The target is mitochondrial glutaredoxin-2 from Neoptera.

Target sequence: MGSLSSRRIPSPTQVMAATQFVKDAIAHDPIVIFSKSDCGYCQMAKECFDKLKATYKSIDLDKREDMDDIQDALEGITGARSVPRVFVNGVFIGGGSDVRKMSQNGKLEELLKK

Starting nanobody, numbered sequentially along the chain: QVQLQESGGGLVQAGGSLRLSCAASRSISSFKQMNWYRQPPGMQRELVATITLYGIINYADSVKGRFTISRDRARNTVYLQMNSLKPEDTGVYYCNAYSINRRTREIEEYWGQGTQVTVSS

Folding the sequences together gives this model.
Amino acid sequence: MGSLSSRRIPSPTQVMAATQFVKDAIAHDPIVIFSKSDCGYCQMAKECFDKLKATYKSIDLDKREDMDDIQDALEGITGARSVPRVFVNGVFIGGGSDVRKMSQNGKLEELLKK
Amino acid sequence: QVQLQESGGGLVQAGGSLRLSCAASRSISSFKQMNWYRQPPGMQRELVATITLYGIINYADSVKGRFTISRDRARNTVYLQMNSLKPEDTGVYYCNAYSINRRTREIEEYWGQGTQVTVSS
């Protein structure tokens, strides 16, 4: 049930399922990037992690039937449905420009050190 | 048992201000994220503001510039300063937090009981 209409009213059950999917994903992988295939800011965020040789899980929303439900869930968790939505150790750290800023000022590397 | 307790709700005239508090029963540094949600009458619960463990803050568009989320780690309390209130801000405001259980890798989510905010025109 991806985006089928600009007038669709989201089902509470489908939004609940998408919210659980997002929460499960961020709990199980250290770095999760909710992304779309042809998204420049998504690639920017991925490159920041690549430079630090950090492994991330990319969830490509544009390849999913539940894309709009997941973006609605991300809005409910992060305050926006835009991509990328980037999580480190279960903590939302921002979109593409935020990750770039953190990479440039050294805070991304500090975040990834355990 | 983790408990979240909201306070500071009430009746206020449009254009007025309220400050909500959410006291946590354990260190707020143990949560990945703390949030304020609201449920307007007859509507679904919606995110208002969020503050992450690392201090990253986000707001719903409808409250940007009017509401400010903050925290006091010493008091284990998160605040929502609500200025320039409008009748459409009326609803039950809920404090929410989640953590990740290290052993099971499952989300543990906690909700307060809610505090009523009523903005009269």

All structures and binding effects described here are computed predictions rather than measurements.

## Variant 1: Y54R+R105S

The nanobody's Y54, in CDR2, rests against target V91, I93 and L111, while R105, in CDR3, only grazes target A27 and H28. With Y54R+R105S, predicted binding suffers badly, and the starting design remains the current lead.

No reliable pose emerges. Arginine may bring an unwelcome charge to a hydrophobic patch, though R105S could share the blame.

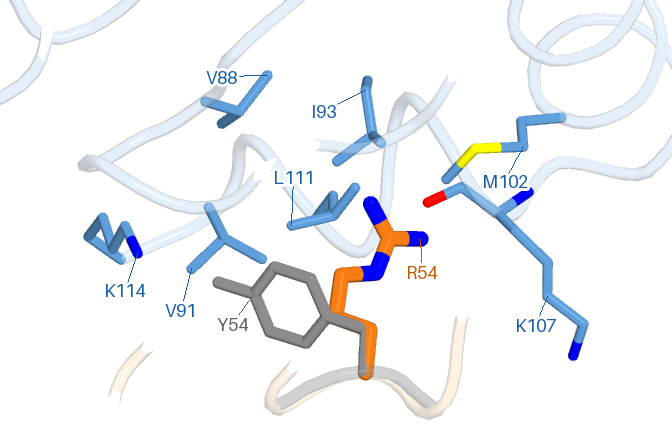
Y54R overlaid on the earlier pose near target V91, I93 and L111, with the old side chain gray, the new one orange and target residues blue. Here and below, any dashes link polar atoms that lie close in one sampled model; a bond that most other predictions lack is treated as absent in the text.

## Variant 2: I107E

I107, in CDR3, lies against K23 and A27 on a target helix. Relative to the current lead, modelled binding deteriorates sharply with I107E.

The complex cannot be placed with confidence. Glutamate might seem a natural partner for lysine, but the nanobody's E109 already forms a salt bridge with target K23. Position 107 probably needs to supply nonpolar packing instead.

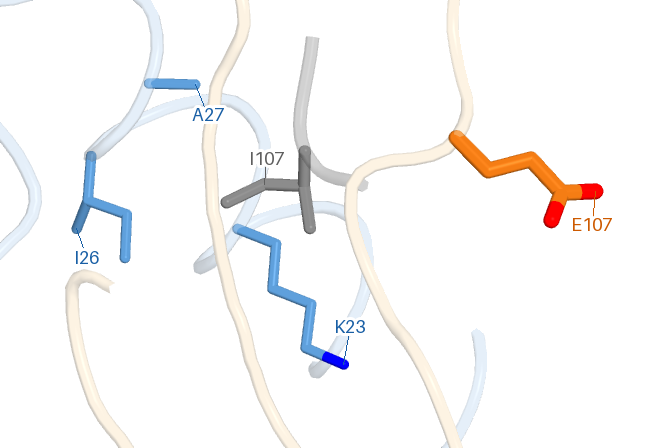
I107E overlaid on the earlier pose, beside target K23, I26 and A27.

## Variant 3: T52S+Y98F

T52, in CDR2, packs against target strand residues V91 and F92. Y98, in CDR3, contacts target I26 and hydrogen-bonds to the backbone of target G90. T52S+Y98F pushes predicted binding downward.

Both new residues merely brush those partners, and the hydrogen bond is gone. Removing a methyl at one site and a hydroxyl at the other likely loosens the fit.

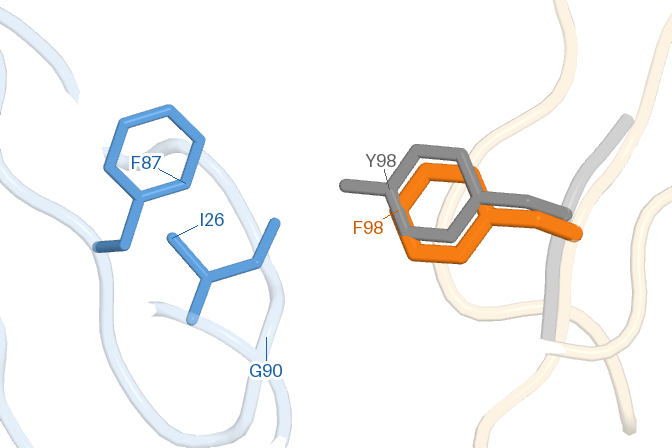
Y98F beside target I26, F87 and G90.

## Variant 4: N58D+I100L

N58, in CDR2, sits at the fringe of target T78 and F92, and I100, in CDR3, leans on target A27. N58D+I100L is a large computed regression from the current lead.

There is no dependable pose to inspect. Either a charge near an uncharged surface or the different branching of leucine could be responsible.

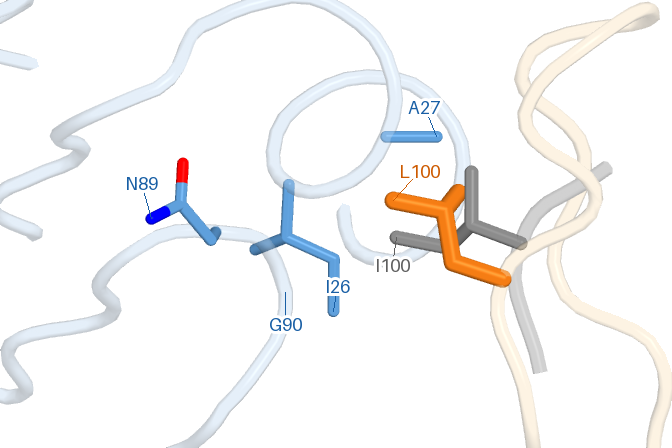
I100L near target I26, A27, N89 and G90.

## Variant 5: Y98F+R105S

This pair alters Y98, which touches target I26 and bonds to the target's G90 backbone, and R105, which skims target A27 and H28. Predicted binding suffers heavily.

The binding mode becomes uncertain. Both variants containing R105S have fallen steeply, so the arginine may matter more than its light contacts suggest, although neither tests it alone.

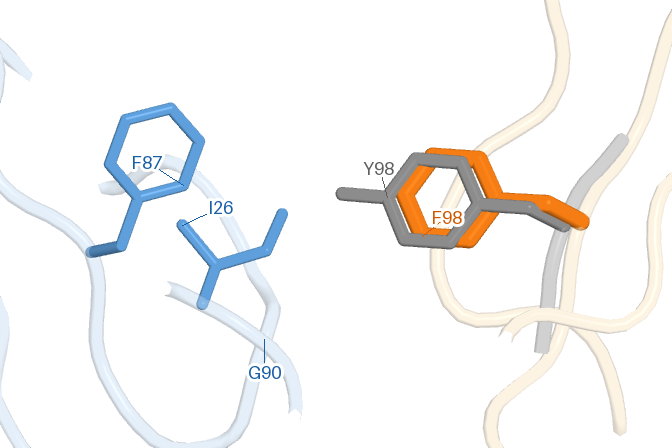
Y98F with target I26, F87 and G90.

## Variant 6: T52E+I100V

T52 sits against target V91 and F92, and I100 against target A27. Compared with the current lead, T52E+I100V is expected to bind far more weakly.

No convincing complex forms in the prediction. Valine only trims a carbon, so the likelier cause is glutamate, a longer, charged residue pressed against two hydrophobic side chains.

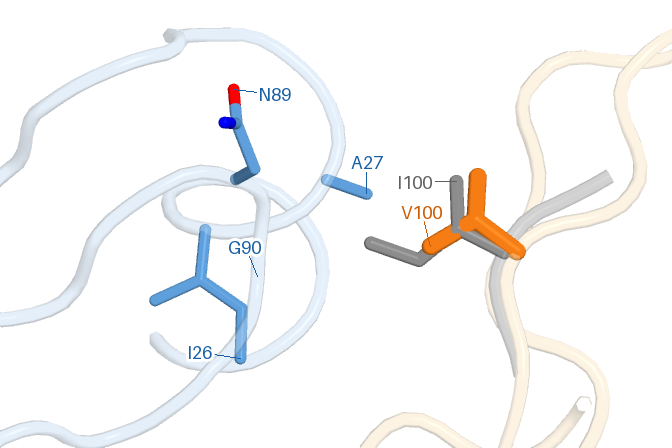
I100V overlaid on the earlier pose, near target I26, A27, N89 and G90.

## Variant 7: I100F+I107P

Both CDR3 isoleucines contact target A27, and I107 also meets target K23. I100F+I107P drives modelled binding steeply downward.

F100 spreads over target I26, A27 and G90, P107 touches target K23 and D24, and the nanobody's Y98 gains contact with target K23. These contacts do not explain the decline. Proline may distort the loop, or phenylalanine may crowd it.

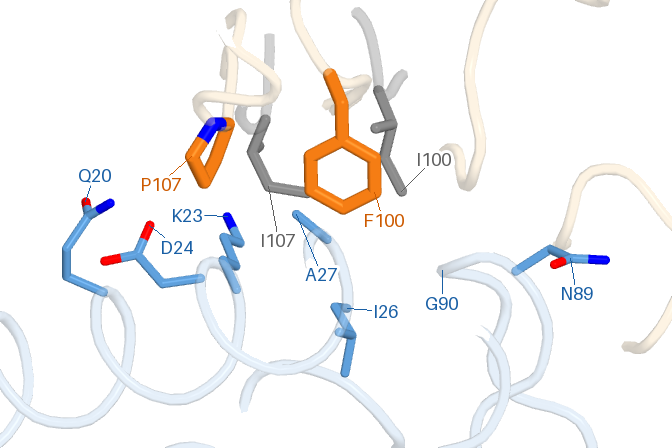
I100F+I107P near target K23, D24, I26, A27 and G90.

## Variant 8: T50I

T50, in CDR2, only just reaches I77 and T78 at the end of a target helix. T50I is a predicted improvement and becomes the current lead.

I50 packs against target T78, and the nanobody's N58 gains a hydrogen bond to that residue's backbone. The larger, nonpolar side chain probably fills spare room and steadies the neighboring polar contact.

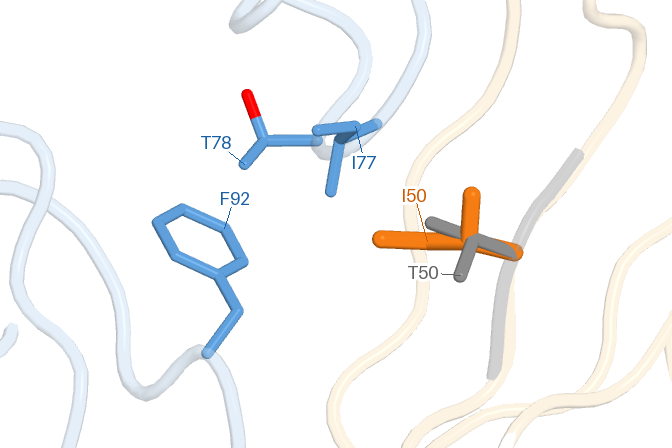
T50I beside target I77, T78 and F92.

## Variant 9: I56F+Y98F

I56, in CDR2, contacts target I93, while Y98 meets target I26 and bonds to the target's G90 backbone. With I56F+Y98F, computed binding is essentially unaffected, so neither mutation is kept.

F56 extends across target F92, I93 and G94. F98 retains target I26 but loses the hydrogen bond. That bond is apparently dispensable here, perhaps because broader packing at 56 offsets its loss.

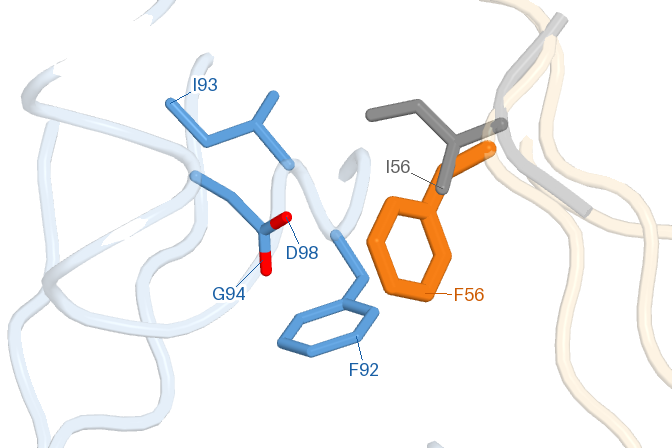
I56F beside target F92, I93 and G94.

## Variant 10: T52V+Y54F

In the current lead, T52 touches target V91, and Y54 covers target V91, I93 and L111. Predicted binding deteriorates severely with T52V+Y54F.

No trustworthy pose remains to explain why. Each mutation removes a hydroxyl while roughly preserving shape, so extra hydrophobicity is not automatically helpful. All three replacements of T52 have appeared in losing variants, though never alone.

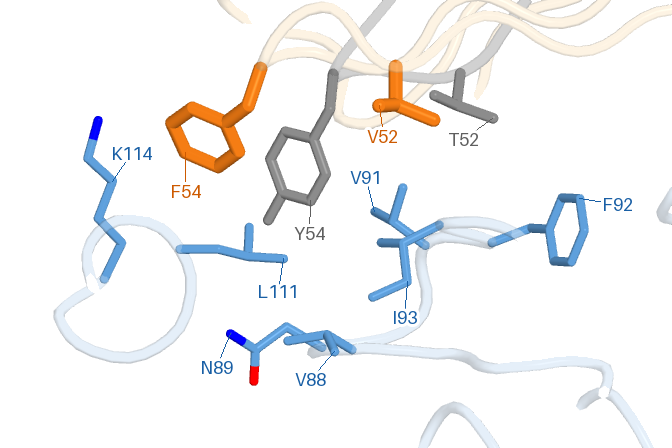
T52V+Y54F near target V91, F92, I93 and L111.

## Variant 11: I50V

I50 is in contact with target T78. Shortening it to valine pushes expected binding downward, and isoleucine stays.

V50 scarcely reaches target I77 and T78, and the nanobody's N58 loses its hydrogen bond to the target's T78 backbone. Valine is about the size of the original threonine, which suggests that this position needs isoleucine's reach as well as a nonpolar surface.

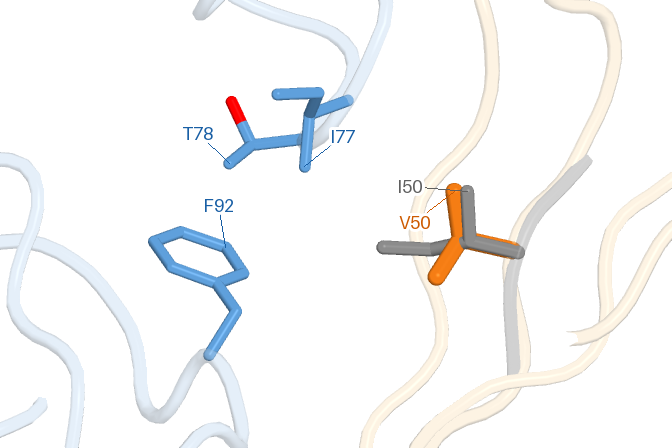
I50V beside target I77, T78 and F92.

## Variant 12: Q33V+L53V

Q33, in CDR1, hydrogen-bonds to the backbone of target I77, and L53, in CDR2, packs against target V91. Q33V+L53V is a modelled regression from the current lead.

Both valines only graze target V91, and the glutamine's bond disappears. The nanobody's N58 also loses its bond, and its Y98 leaves target I26. New contacts from L47 to target T78 and from I107 to target I26 do not compensate. The interface may shift once its polar anchor at 33 is removed.

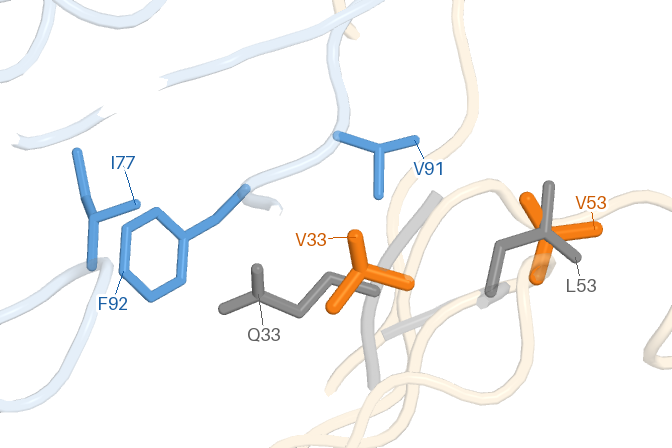
Q33V+L53V near target I77, V91 and F92.

## Variant 13: Y54V+I107F

Y54 lies over target V91, I93 and L111, and I107 over target K23 and A27. With Y54V+I107F, predicted binding improves, and this variant becomes the current lead.

V54 keeps target V91 and I93 but gives up L111, so an aromatic ring is not required there. F107 retains target K23 and trades A27 for I26, plausibly fitting the hydrophobic side of the helix better. Neither mutation can be credited separately.

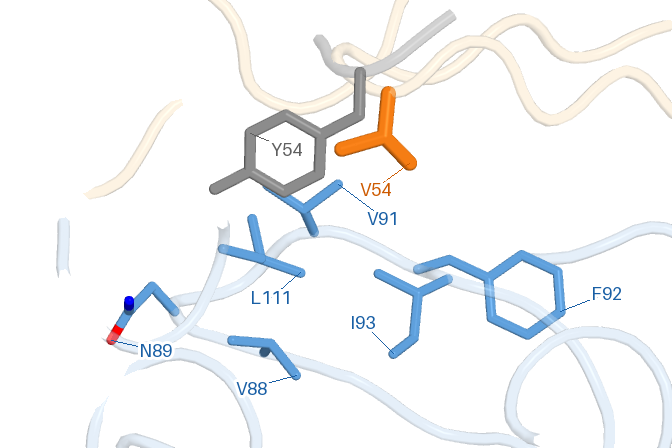
Y54V beside target V91, I93 and L111.

## Variant 14: E106K

E106, in CDR3, has no lasting contact with the target. Relative to the current lead, computed binding persists almost unchanged with E106K, which is not retained.

K106 only brushes target A27. Tolerance of a full charge reversal suggests that this side chain mostly faces solvent.

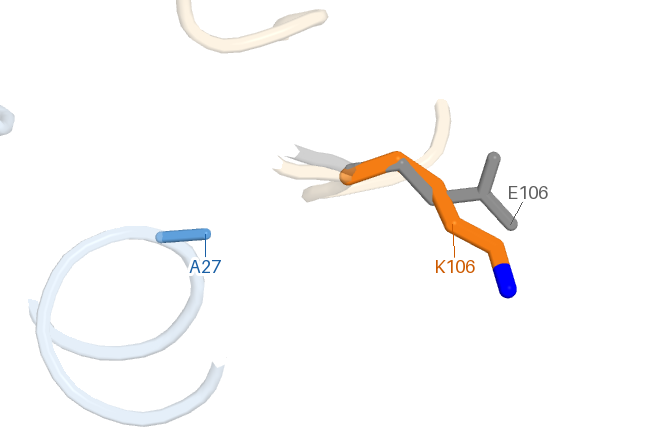
E106K near target A27.

## Variant 15: L53A+I100V

L53 rests on target V91, and I100 on target A27. L53A+I100V moves predicted binding very little, and the current lead stands.

Both smaller residues keep the same partners, so these sites seem to need little bulk. The tolerance of valine here also points to T52E as the main problem in variant 6, although the surrounding sequence has since changed.

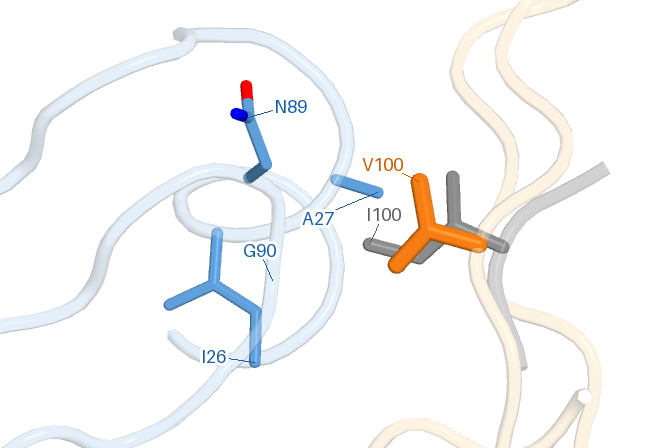
I100V near target I26, A27, N89 and G90.

## Variant 16: Q33W

Q33 supplies a hydrogen bond to the backbone of target I77. Q33W is a large predicted regression from the current lead.

The nanobody no longer settles into a credible pose. Tryptophan is probably too bulky and rigid to reproduce that bond. Together with variant 12, this suggests a need for a slender polar side chain.

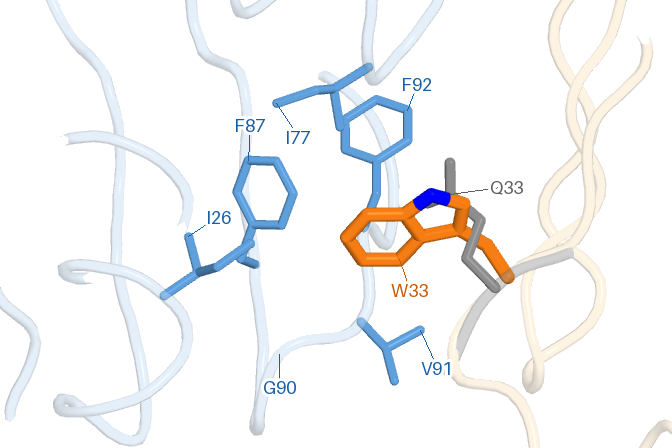
Q33W amid target I26, I77, F87, G90, V91 and F92.

## Variant 17: V54L+S99D

V54 contacts target V91 and I93, whereas S99, in CDR3, makes no steady contact. With V54L+S99D, modelled binding is largely unaffected, and the pair is set aside.

L54 exchanges target I93 for L111 while keeping V91, and D99 stays clear of the target. The nanobody's K32 loses a hydrogen bond to the target's N89 backbone. The patch facing 54 seems to accept either aliphatic residue.

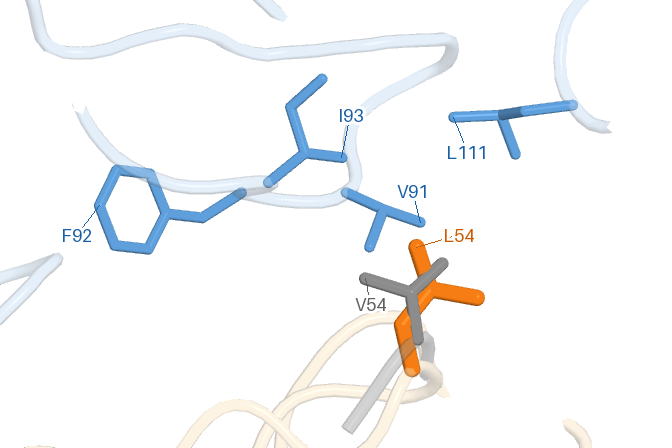
V54L beside target V91, I93 and L111.

## Variant 18: N35T+S99D

Neither N35, in CDR1, nor S99 touches the target consistently. Relative to the current lead, predicted binding improves with N35T+S99D, and both mutations are carried forward.

The new residues also lack steady contacts, but the nanobody's framework residue L47 gains packing against target I77 and G79. The effect is probably indirect, perhaps a small adjustment of the binding face. S99D brought no gain alongside V54L, which hints at N35T without isolating it.

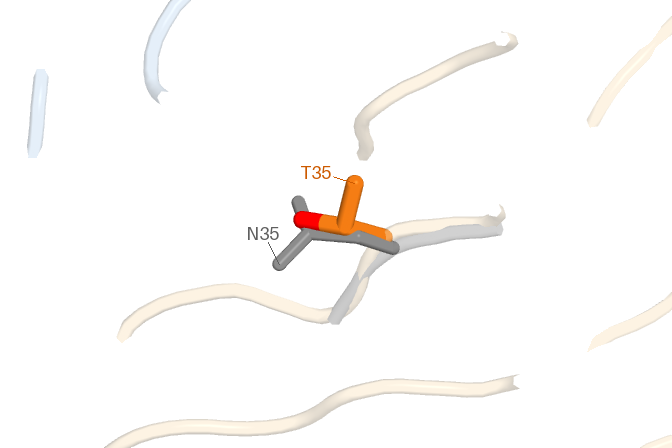
N35T, with no target residue close enough to be drawn.

## What the target asks of a binder

The best design overall is variant 18, carrying N35T+T50I+Y54V+S99D+I107F. It has a confidently modelled interface and is predicted to bind far better than the starting nanobody.

Final sequence: QVQLQESGGGLVQAGGSLRLSCAASRSISSFKQMTWYRQPPGMQRELVAIITLVGIINYADSVKGRFTISRDRARNTVYLQMNSLKPEDTGVYYCNAYDINRRTREFEEYWGQGTQVTVSS

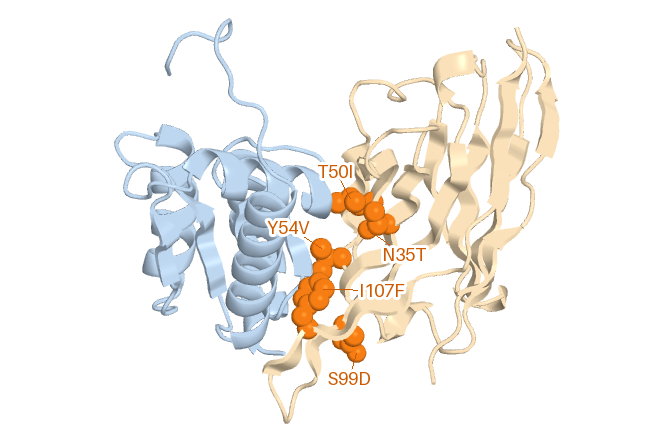
The final complex, with the target pale blue, the binder pale orange and side chains that differ from the start as orange spheres.

The predictions favor nonpolar packing along the target's V91, F92 and I93 strand, supplied mainly by the nanobody's I50, T52, L53, V54 and I56. Position 50 does best with isoleucine, long enough to reach target T78. Position 54 accommodates valine or leucine, position 53 can be small, and threonine is the safest choice at 52.

Around target G76 to T78, they favor polar side chains that reach the backbone. The nanobody's Y37, Q33 and N58 bond to target G76, I77 and T78 respectively, with its L47 packing alongside.

Against the target helix spanning K23 to H28, the favored CDR3 offers aromatic residues at 98 and 107, isoleucine or valine at 100, and E109 to pair with target K23. The nanobody's R105 appears worth keeping, since it ends up packing against target H28 and bonding to its backbone.

The predictions argue against glutamate at binder position 107, tryptophan at 33 and shortening I50. Less certainly, because they were tested only in pairs, they also discourage charges at 52, 54 and 58, leucine or phenylalanine at 100, and proline at 107.